# Fitting a helical minibinder to a STAS/SEC14 domain

A site that mixes greasy and polar groups poses an awkward chemical problem. A binder has to shield the hydrocarbon from water without stranding the hydroxyls, backbone amides and charges beside it. The target here, a STAS/SEC14 domain-containing protein from Cytophagales, offers just such a surface, with phenylalanines and valines lying among serine, threonine and lysines on loops and adjoining helices.

The target sequence: MILYQKPYLTIEHDESLSCLIQRWKGFATSDQFREGIKQSVLYFEEKKINKLISDTKDFAVVKKDDTDWVASHATPIMVKNGLKYMAFILPTNVFTQVSVNNFKSKADDILQIQYFDDYSKAIHWLSSL

The starting design, a minibinder of 63 residues: MSLASLQLPYMKSVIADLIEDGASPKLIEKLRRQAAEQAPIAAKEDEREERREKKKGGGGKKN

Predicted structure:
Amino acid sequence: MILYQKPYLTIEHDESLSCLIQRWKGFATSDQFREGIKQSVLYFEEKKINKLISDTKDFAVVKKDDTDWVASHATPIMVKNGLKYMAFILPTNVFTQVSVNNFKSKADDILQIQYFDDYSKAIHWLSSL
Amino acid sequence: MSLASLQLPYMKSVIADLIEDGASPKLIEKLRRQAAEQAPIAAKEDEREERREKKKGGGGKKN
Repeated sequence: MILYQKPYLTIEHDESLSCLIQRWKGFATSDQFREGIKQSVLYFEEKKINKLISDTKDFAVVKKDDTDWVASHATPIMVKNGLKYMAFILPTNVFTQVSVNNFKSKADDILQIQYFDDYSKAIHWLSSL
Repeated sequence: MSLASLQLPYMKSVIADLIEDGASPKLIEKLRRQAAEQAPIAAKEDEREERREKKKGGGGKKN
């Protein structure tokens, strides 16, 4: 079920998997990016969700300050509200890869994250849990 | 302003942060080259957007 839809972000809920799915595409400003993350936090607060897919394969550059905010502020709230397993689909854009590596260095301690180059592999892993 | 132009300050911000963090010169050079290639693409896209806005009569003074 689609919960939130913008040109740069679709958020879906897969109820059978207890999973929230973020599909990032193209470019989002800092304000647009943070608004999308805030919506995701609200869904963890409202719903019984323990899995997250973050698909950044076709996502453009994100500033360090924004990924720092996600790691230090948003991610801890989602973990407090049930997030246990995160599948991260890696970006192909080198600028976005830098931002993902920054997030990784800060978030690996607080939840189980696995990284994939393919959406089907991420689903396979989350389905096995 | 085109999406290509909006990205340019973000690319420069990422490069600046990496330089401050002591990232390898090879990575910095690669990113600088990609940002430099983006600038003429963004300028052409901005020109196309300006032409479209003029045709729509979007000459409102709200800028």

Every structure and every effect on binding described here comes from computer prediction, and none from measurement.

At the start, the binder's first helix supplies most of the interface. Its L6, Q7 and Y10 gather around the target's F27, while M11, V14 and I15 meet the target's F95. From the second helix, the binder's L31 reaches the target's V94 and F95. Each candidate carries one replacement in the binder and is compared with the incumbent, the best design up to that point.

1. The first candidate is L6H. In the starting design, this leucine on the first helix rests against the target's F27. The replacement is predicted to diminish binding, so the starting design stays. Histidine still reaches F27, which suggests that the difference lies in the chemistry of the contact. A polar imidazole is costlier to take out of water than leucine, and probably makes a poorer cover for a phenyl ring.

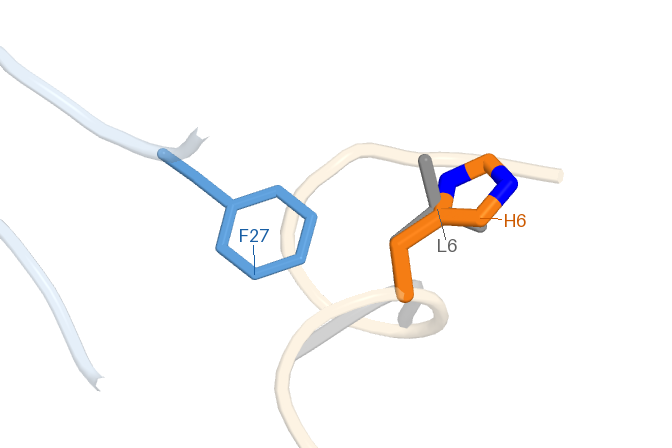
L6H beside the target's F27, with the old side chain in gray, the new one in orange and target residues in blue. The close-ups each come from a single predicted structure, whose polar contacts are dashed; a bond that most other predictions lack is treated as absent in the text.

2. Y10E changes a first-helix tyrosine that touches the target's F27, T29, V61 and K63 and hydrogen-bonds to the backbone of its S30. The calculation strongly disfavors this candidate, and it is dropped. The prediction cannot place the variant on the target with confidence, so there are no reliable new contacts to describe. Presumably glutamate cannot stand in for a broad ring that covers nonpolar surface while offering a hydroxyl at its tip.

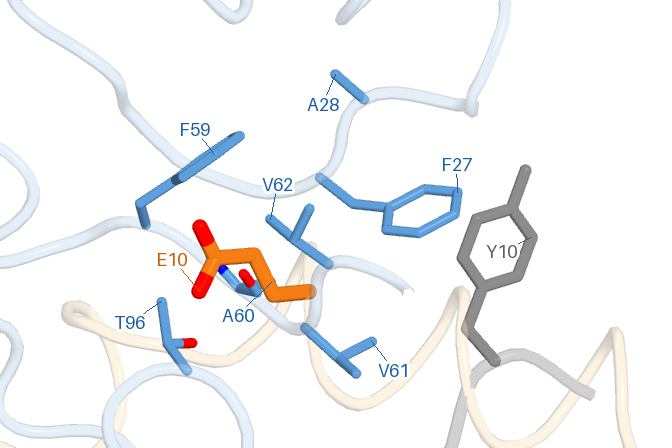
Y10E laid onto the earlier design's pose, among target residues including F27, A28, A60, V61 and V62.

3. P9S replaces a proline in the first helix that makes no lasting contact with the target. It is predicted to boost binding, and this candidate becomes the incumbent. Serine makes no lasting contact either, but the interface shifts around it. The binder's L6 now reaches the target's T29, Y10 adds another hydrogen bond to the target's S30, and the binder's K30 meets the target's V94. Meanwhile, the binder's Q7, S13 and V14 lose touch with the target's V61, K63 and V98, respectively. Proline lacks the amide hydrogen that a helix uses for bonding, so removing it may let this helix settle into a more suitable shape.

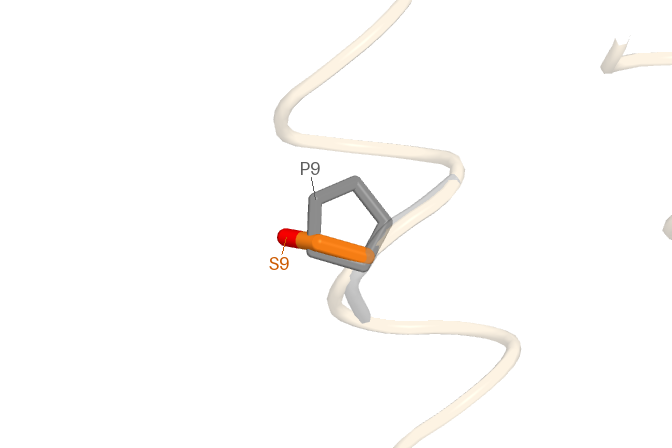
P9S, with no target residue near enough to be drawn.

4. Next comes L31A, on the second helix, where leucine lies against the target's V94 and F95. The calculation favors the replacement, and the incumbent now carries P9S/L31A. Alanine keeps the contact with F95 and gives up the one with V94, while the binder's Q34 gains a hydrogen bond to the backbone of V94. A likely reading is that leucine takes up too much room here. A methyl group, well suited to a helix, may allow the neighboring residues a better approach to the target.

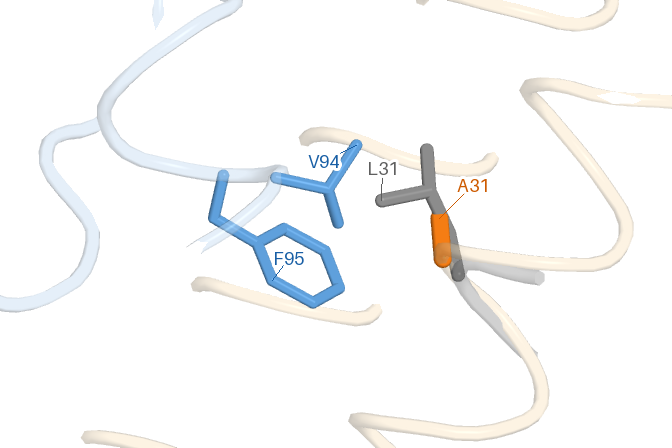
L31A next to the target's V94 and F95.

5. L6V alters the leucine that, in the incumbent, touches both F27 and T29 of the target. Predicted binding is essentially unchanged, and leucine stays. Valine holds on to F27 but not T29, and the binder's L3 now settles against F27 as well. Taken with the histidine result, this suggests that nonpolar character matters more at position 6 than exact length.

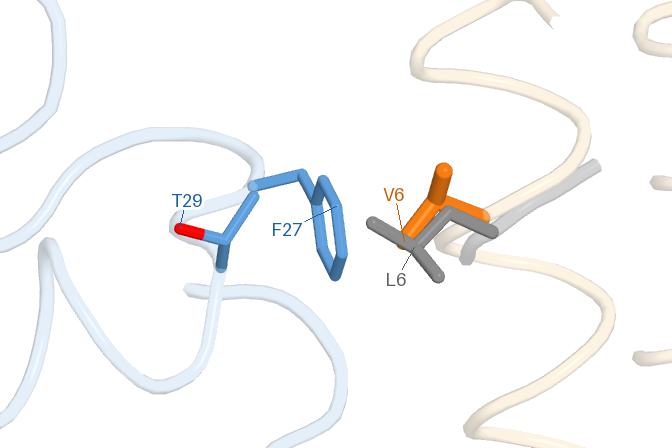
L6V with the target's F27 and T29.

6. Y10E is tried on the present incumbent, where the tyrosine touches the target's F27, T29, V61 and K63 and hydrogen-bonds to S30, both at its backbone and beyond it. The replacement is predicted to diminish binding sharply and is set aside. This time the variant has a pose to inspect. Glutamate reaches F27, V61 and K63, but the T29 contact and the hydrogen bonds to S30 are gone. Its carboxylate also sits near the target's negatively charged D66. Lost bonding and charge repulsion probably both contribute, and the nearby lysine does not appear to make up for them.

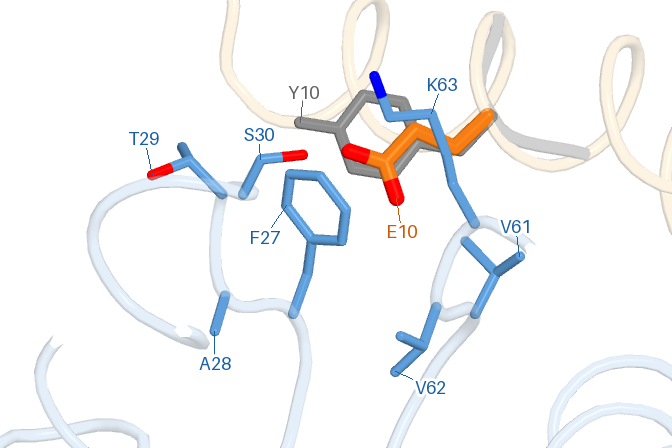
Y10E amid target residues including F27, T29, S30, V61 and K63.

7. Q34W replaces the second-helix glutamine that lies against the target's V94 and F95 and hydrogen-bonds to the backbone of V94. This candidate is heavily disfavored by the calculation and goes no further. Tryptophan touches V94 and F95 and extends to the target's N93, but the hydrogen bond disappears. The wider contact seems a poor trade, perhaps because a rigid indole crowds a backbone group that it cannot pair with.

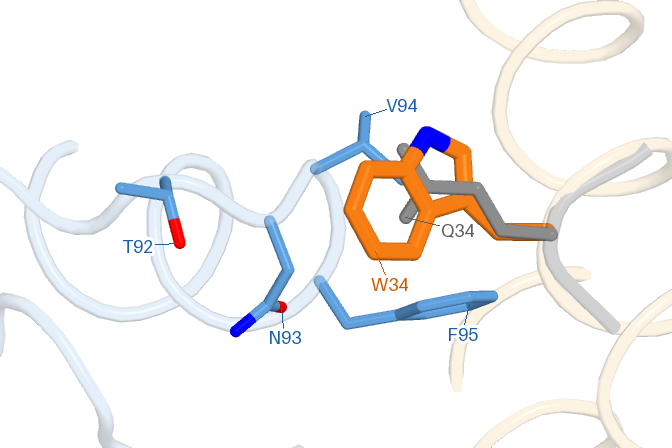
Q34W alongside the target's T92, N93, V94 and F95.

8. A31I changes the alanine whose methyl group meets the target's F95. The calculation predicts a large loss of binding, so alanine remains. Isoleucine touches both V94 and F95, as the original leucine did. Both larger side chains thus reach more of the target and fare worse than alanine, which points to limited space. Isoleucine also branches right next to the backbone, which may make it especially awkward in this helix.

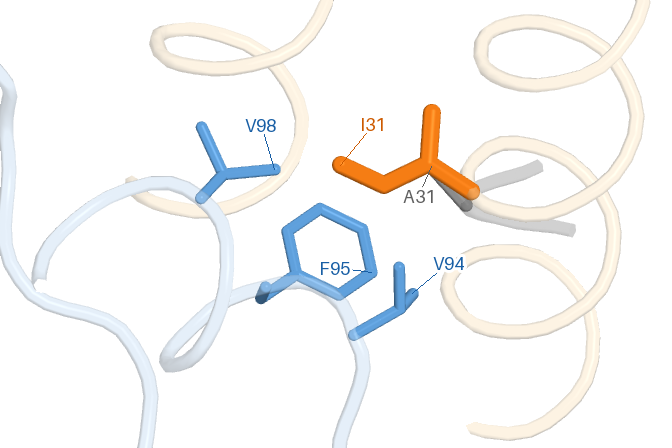
A31I facing the target's V94, F95 and V98.

9. With K30D, the charge is reversed at a second-helix lysine that leans on the target's V94. The calculation shows no real preference, and the incumbent keeps its lysine. The shorter aspartate only grazes V94. Since both the charge and most of the contact can change with so little effect, this position probably contributes little to the interface.

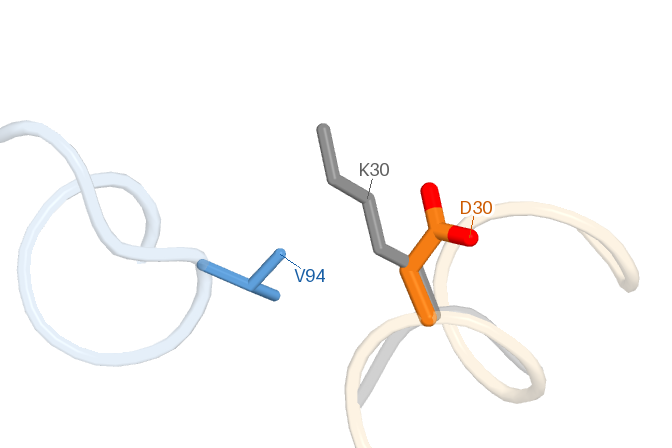
K30D near the target's V94.

10. I15F concerns a first-helix isoleucine that sits against the target's F95. Binding is predicted to diminish, and the replacement is not kept. Despite its size, the new phenylalanine makes only a glancing contact with F95. Elsewhere, the binder's L3 and V14 pick up the target's F27 and V61, respectively, while the binder's D17 loses the target's K64. Two aromatic rings pair well only when their geometry allows, and here the compact isoleucine appears to fit F95 better.

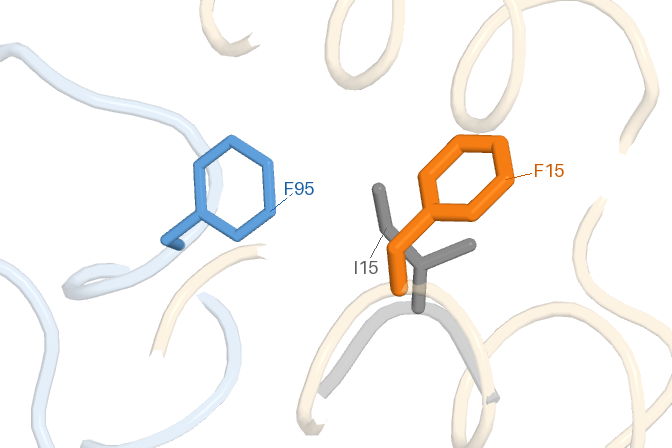
I15F and the target's F95.

11. S2T falls in the loop at the binder's N-terminus, where serine has no persistent contact with the target. Predicted binding stays about level, and serine is retained. Threonine finds no partner either, although the adjacent L3 comes to rest on the target's F27. That contact has now appeared in several candidates without a predicted gain, so it seems to be of little value.

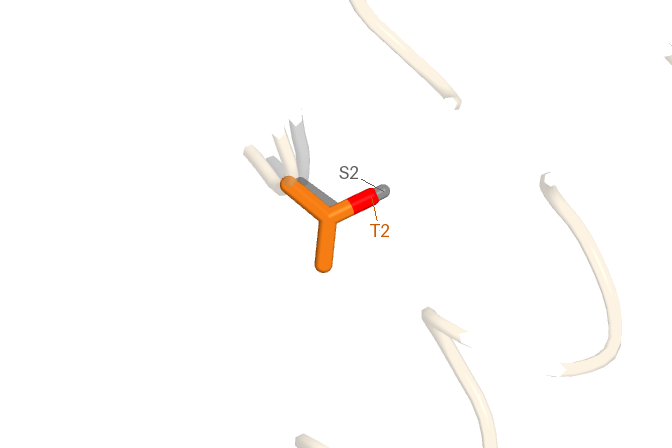
S2T, which has no target residue within drawing range.

12. Q7Y replaces a first-helix glutamine that borders the target's F27. The calculation disfavors it by a wide margin, leaving the incumbent in place. Tyrosine spreads over the target's F27, A60 and V61, and the binder's V14 also reaches V61. These contacts alone do not explain the result. One possibility is that the stiff ring wedges into a space that flexible glutamine merely lines, disturbing the fit of the helix.

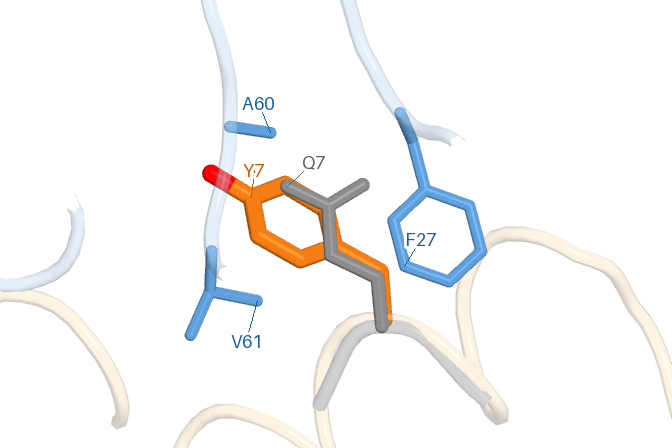
Q7Y with the target's F27, A60 and V61.

13. L3Y sits near the beginning of the first helix, where leucine just brushes the target's F27 and T29. This candidate comes out roughly even with the incumbent in the calculation and is not adopted. Tyrosine makes fuller contact with both residues and adds a hydrogen bond to the target's Q32. At the rim of an interface, such a bond competes with water, which may be why it brings so little.

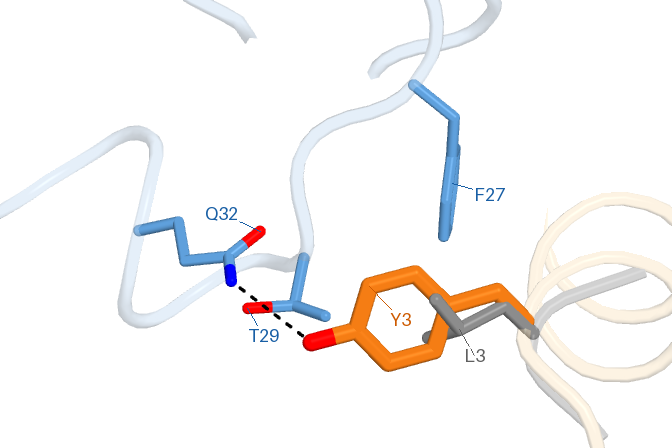
L3Y beside the target's F27, T29 and Q32.

14. Q34E puts an acid in place of the glutamine that touches the target's V94 and F95 and bonds to the V94 backbone. No appreciable change in binding is predicted, so glutamine stays. Glutamate preserves those contacts and a hydrogen bond to that backbone, and it also reaches the target's N93. The comparison with tryptophan is useful, because both replacements add N93 but only glutamate keeps the bond. A slender side chain able to pair with the backbone seems to matter more here than its charge.

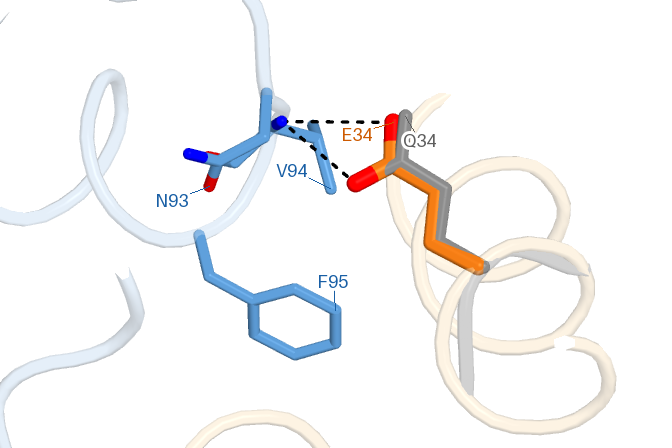
Q34E next to the target's N93, V94 and F95.

15. M11W changes the first-helix methionine that bridges the target's V61 and F95. It is predicted to diminish binding greatly, and methionine is kept. Tryptophan touches both residues and adds the target's A60, while the binder's L3 gains F27. However, the binder's I15 loses F95, and its Q34 loses both its packing and its hydrogen bond with V94. The indole is probably too large, prying neighbors on both helices away from the target.

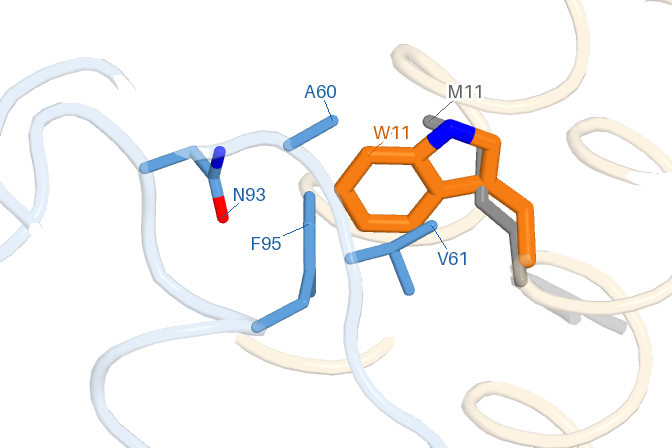
M11W among the target's A60, V61, N93 and F95.

16. M11F puts a phenyl ring at the same methionine between the target's V61 and F95. The calculation is indifferent, and the incumbent stands. Phenylalanine keeps both contacts, the binder's Q7 gains the target's A60, and the losses seen with tryptophan do not occur. The position can evidently hold an aromatic group, so tryptophan's difficulty is more likely its size and shape.

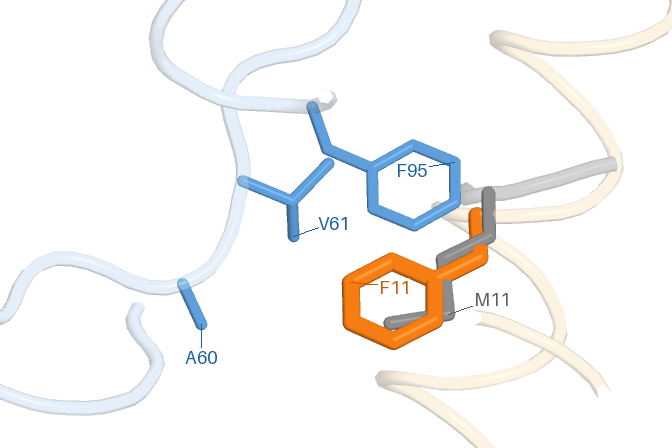
M11F with the target's A60, V61 and F95.

The best design overall carries P9S/L31A. It is predicted to bind far better than the starting design, and its interface is modelled with confidence.

The final sequence: MSLASLQLSYMKSVIADLIEDGASPKLIEKARRQAAEQAPIAAKEDEREERREKKKGGGGKKN

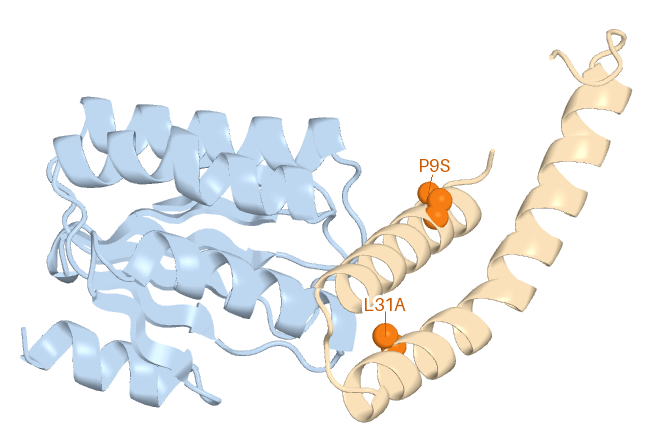
The final complex, with the target in pale blue, the binder in pale orange and the side chains changed by P9S/L31A as orange spheres.

On the target's F27 side, the predictions favor tyrosine at binder position 10, where it spans F27, T29, V61 and K63 and hydrogen-bonds to S30. They also favor a nonpolar leucine or valine at position 6, glutamine over tyrosine at 7, and serine over proline at 9, within the helix.

Around the target's V94 and F95, they favor closely fitted side chains: methionine or phenylalanine at binder position 11, isoleucine at 15, a small alanine at 31, and glutamine or glutamate at 34 to bond with the V94 backbone. The binder's V14, D17 and L18 also touch the target but are untested, while positions 2, 3 and 30 tolerate the replacements tried.

The changes to avoid, according to the predictions, are glutamate at position 10, histidine at 6, and added bulk in tight places: tyrosine at 7, tryptophan at 11 or 34, phenylalanine at 15, and leucine or isoleucine at 31. On this target, touching more residues does not by itself improve predicted binding.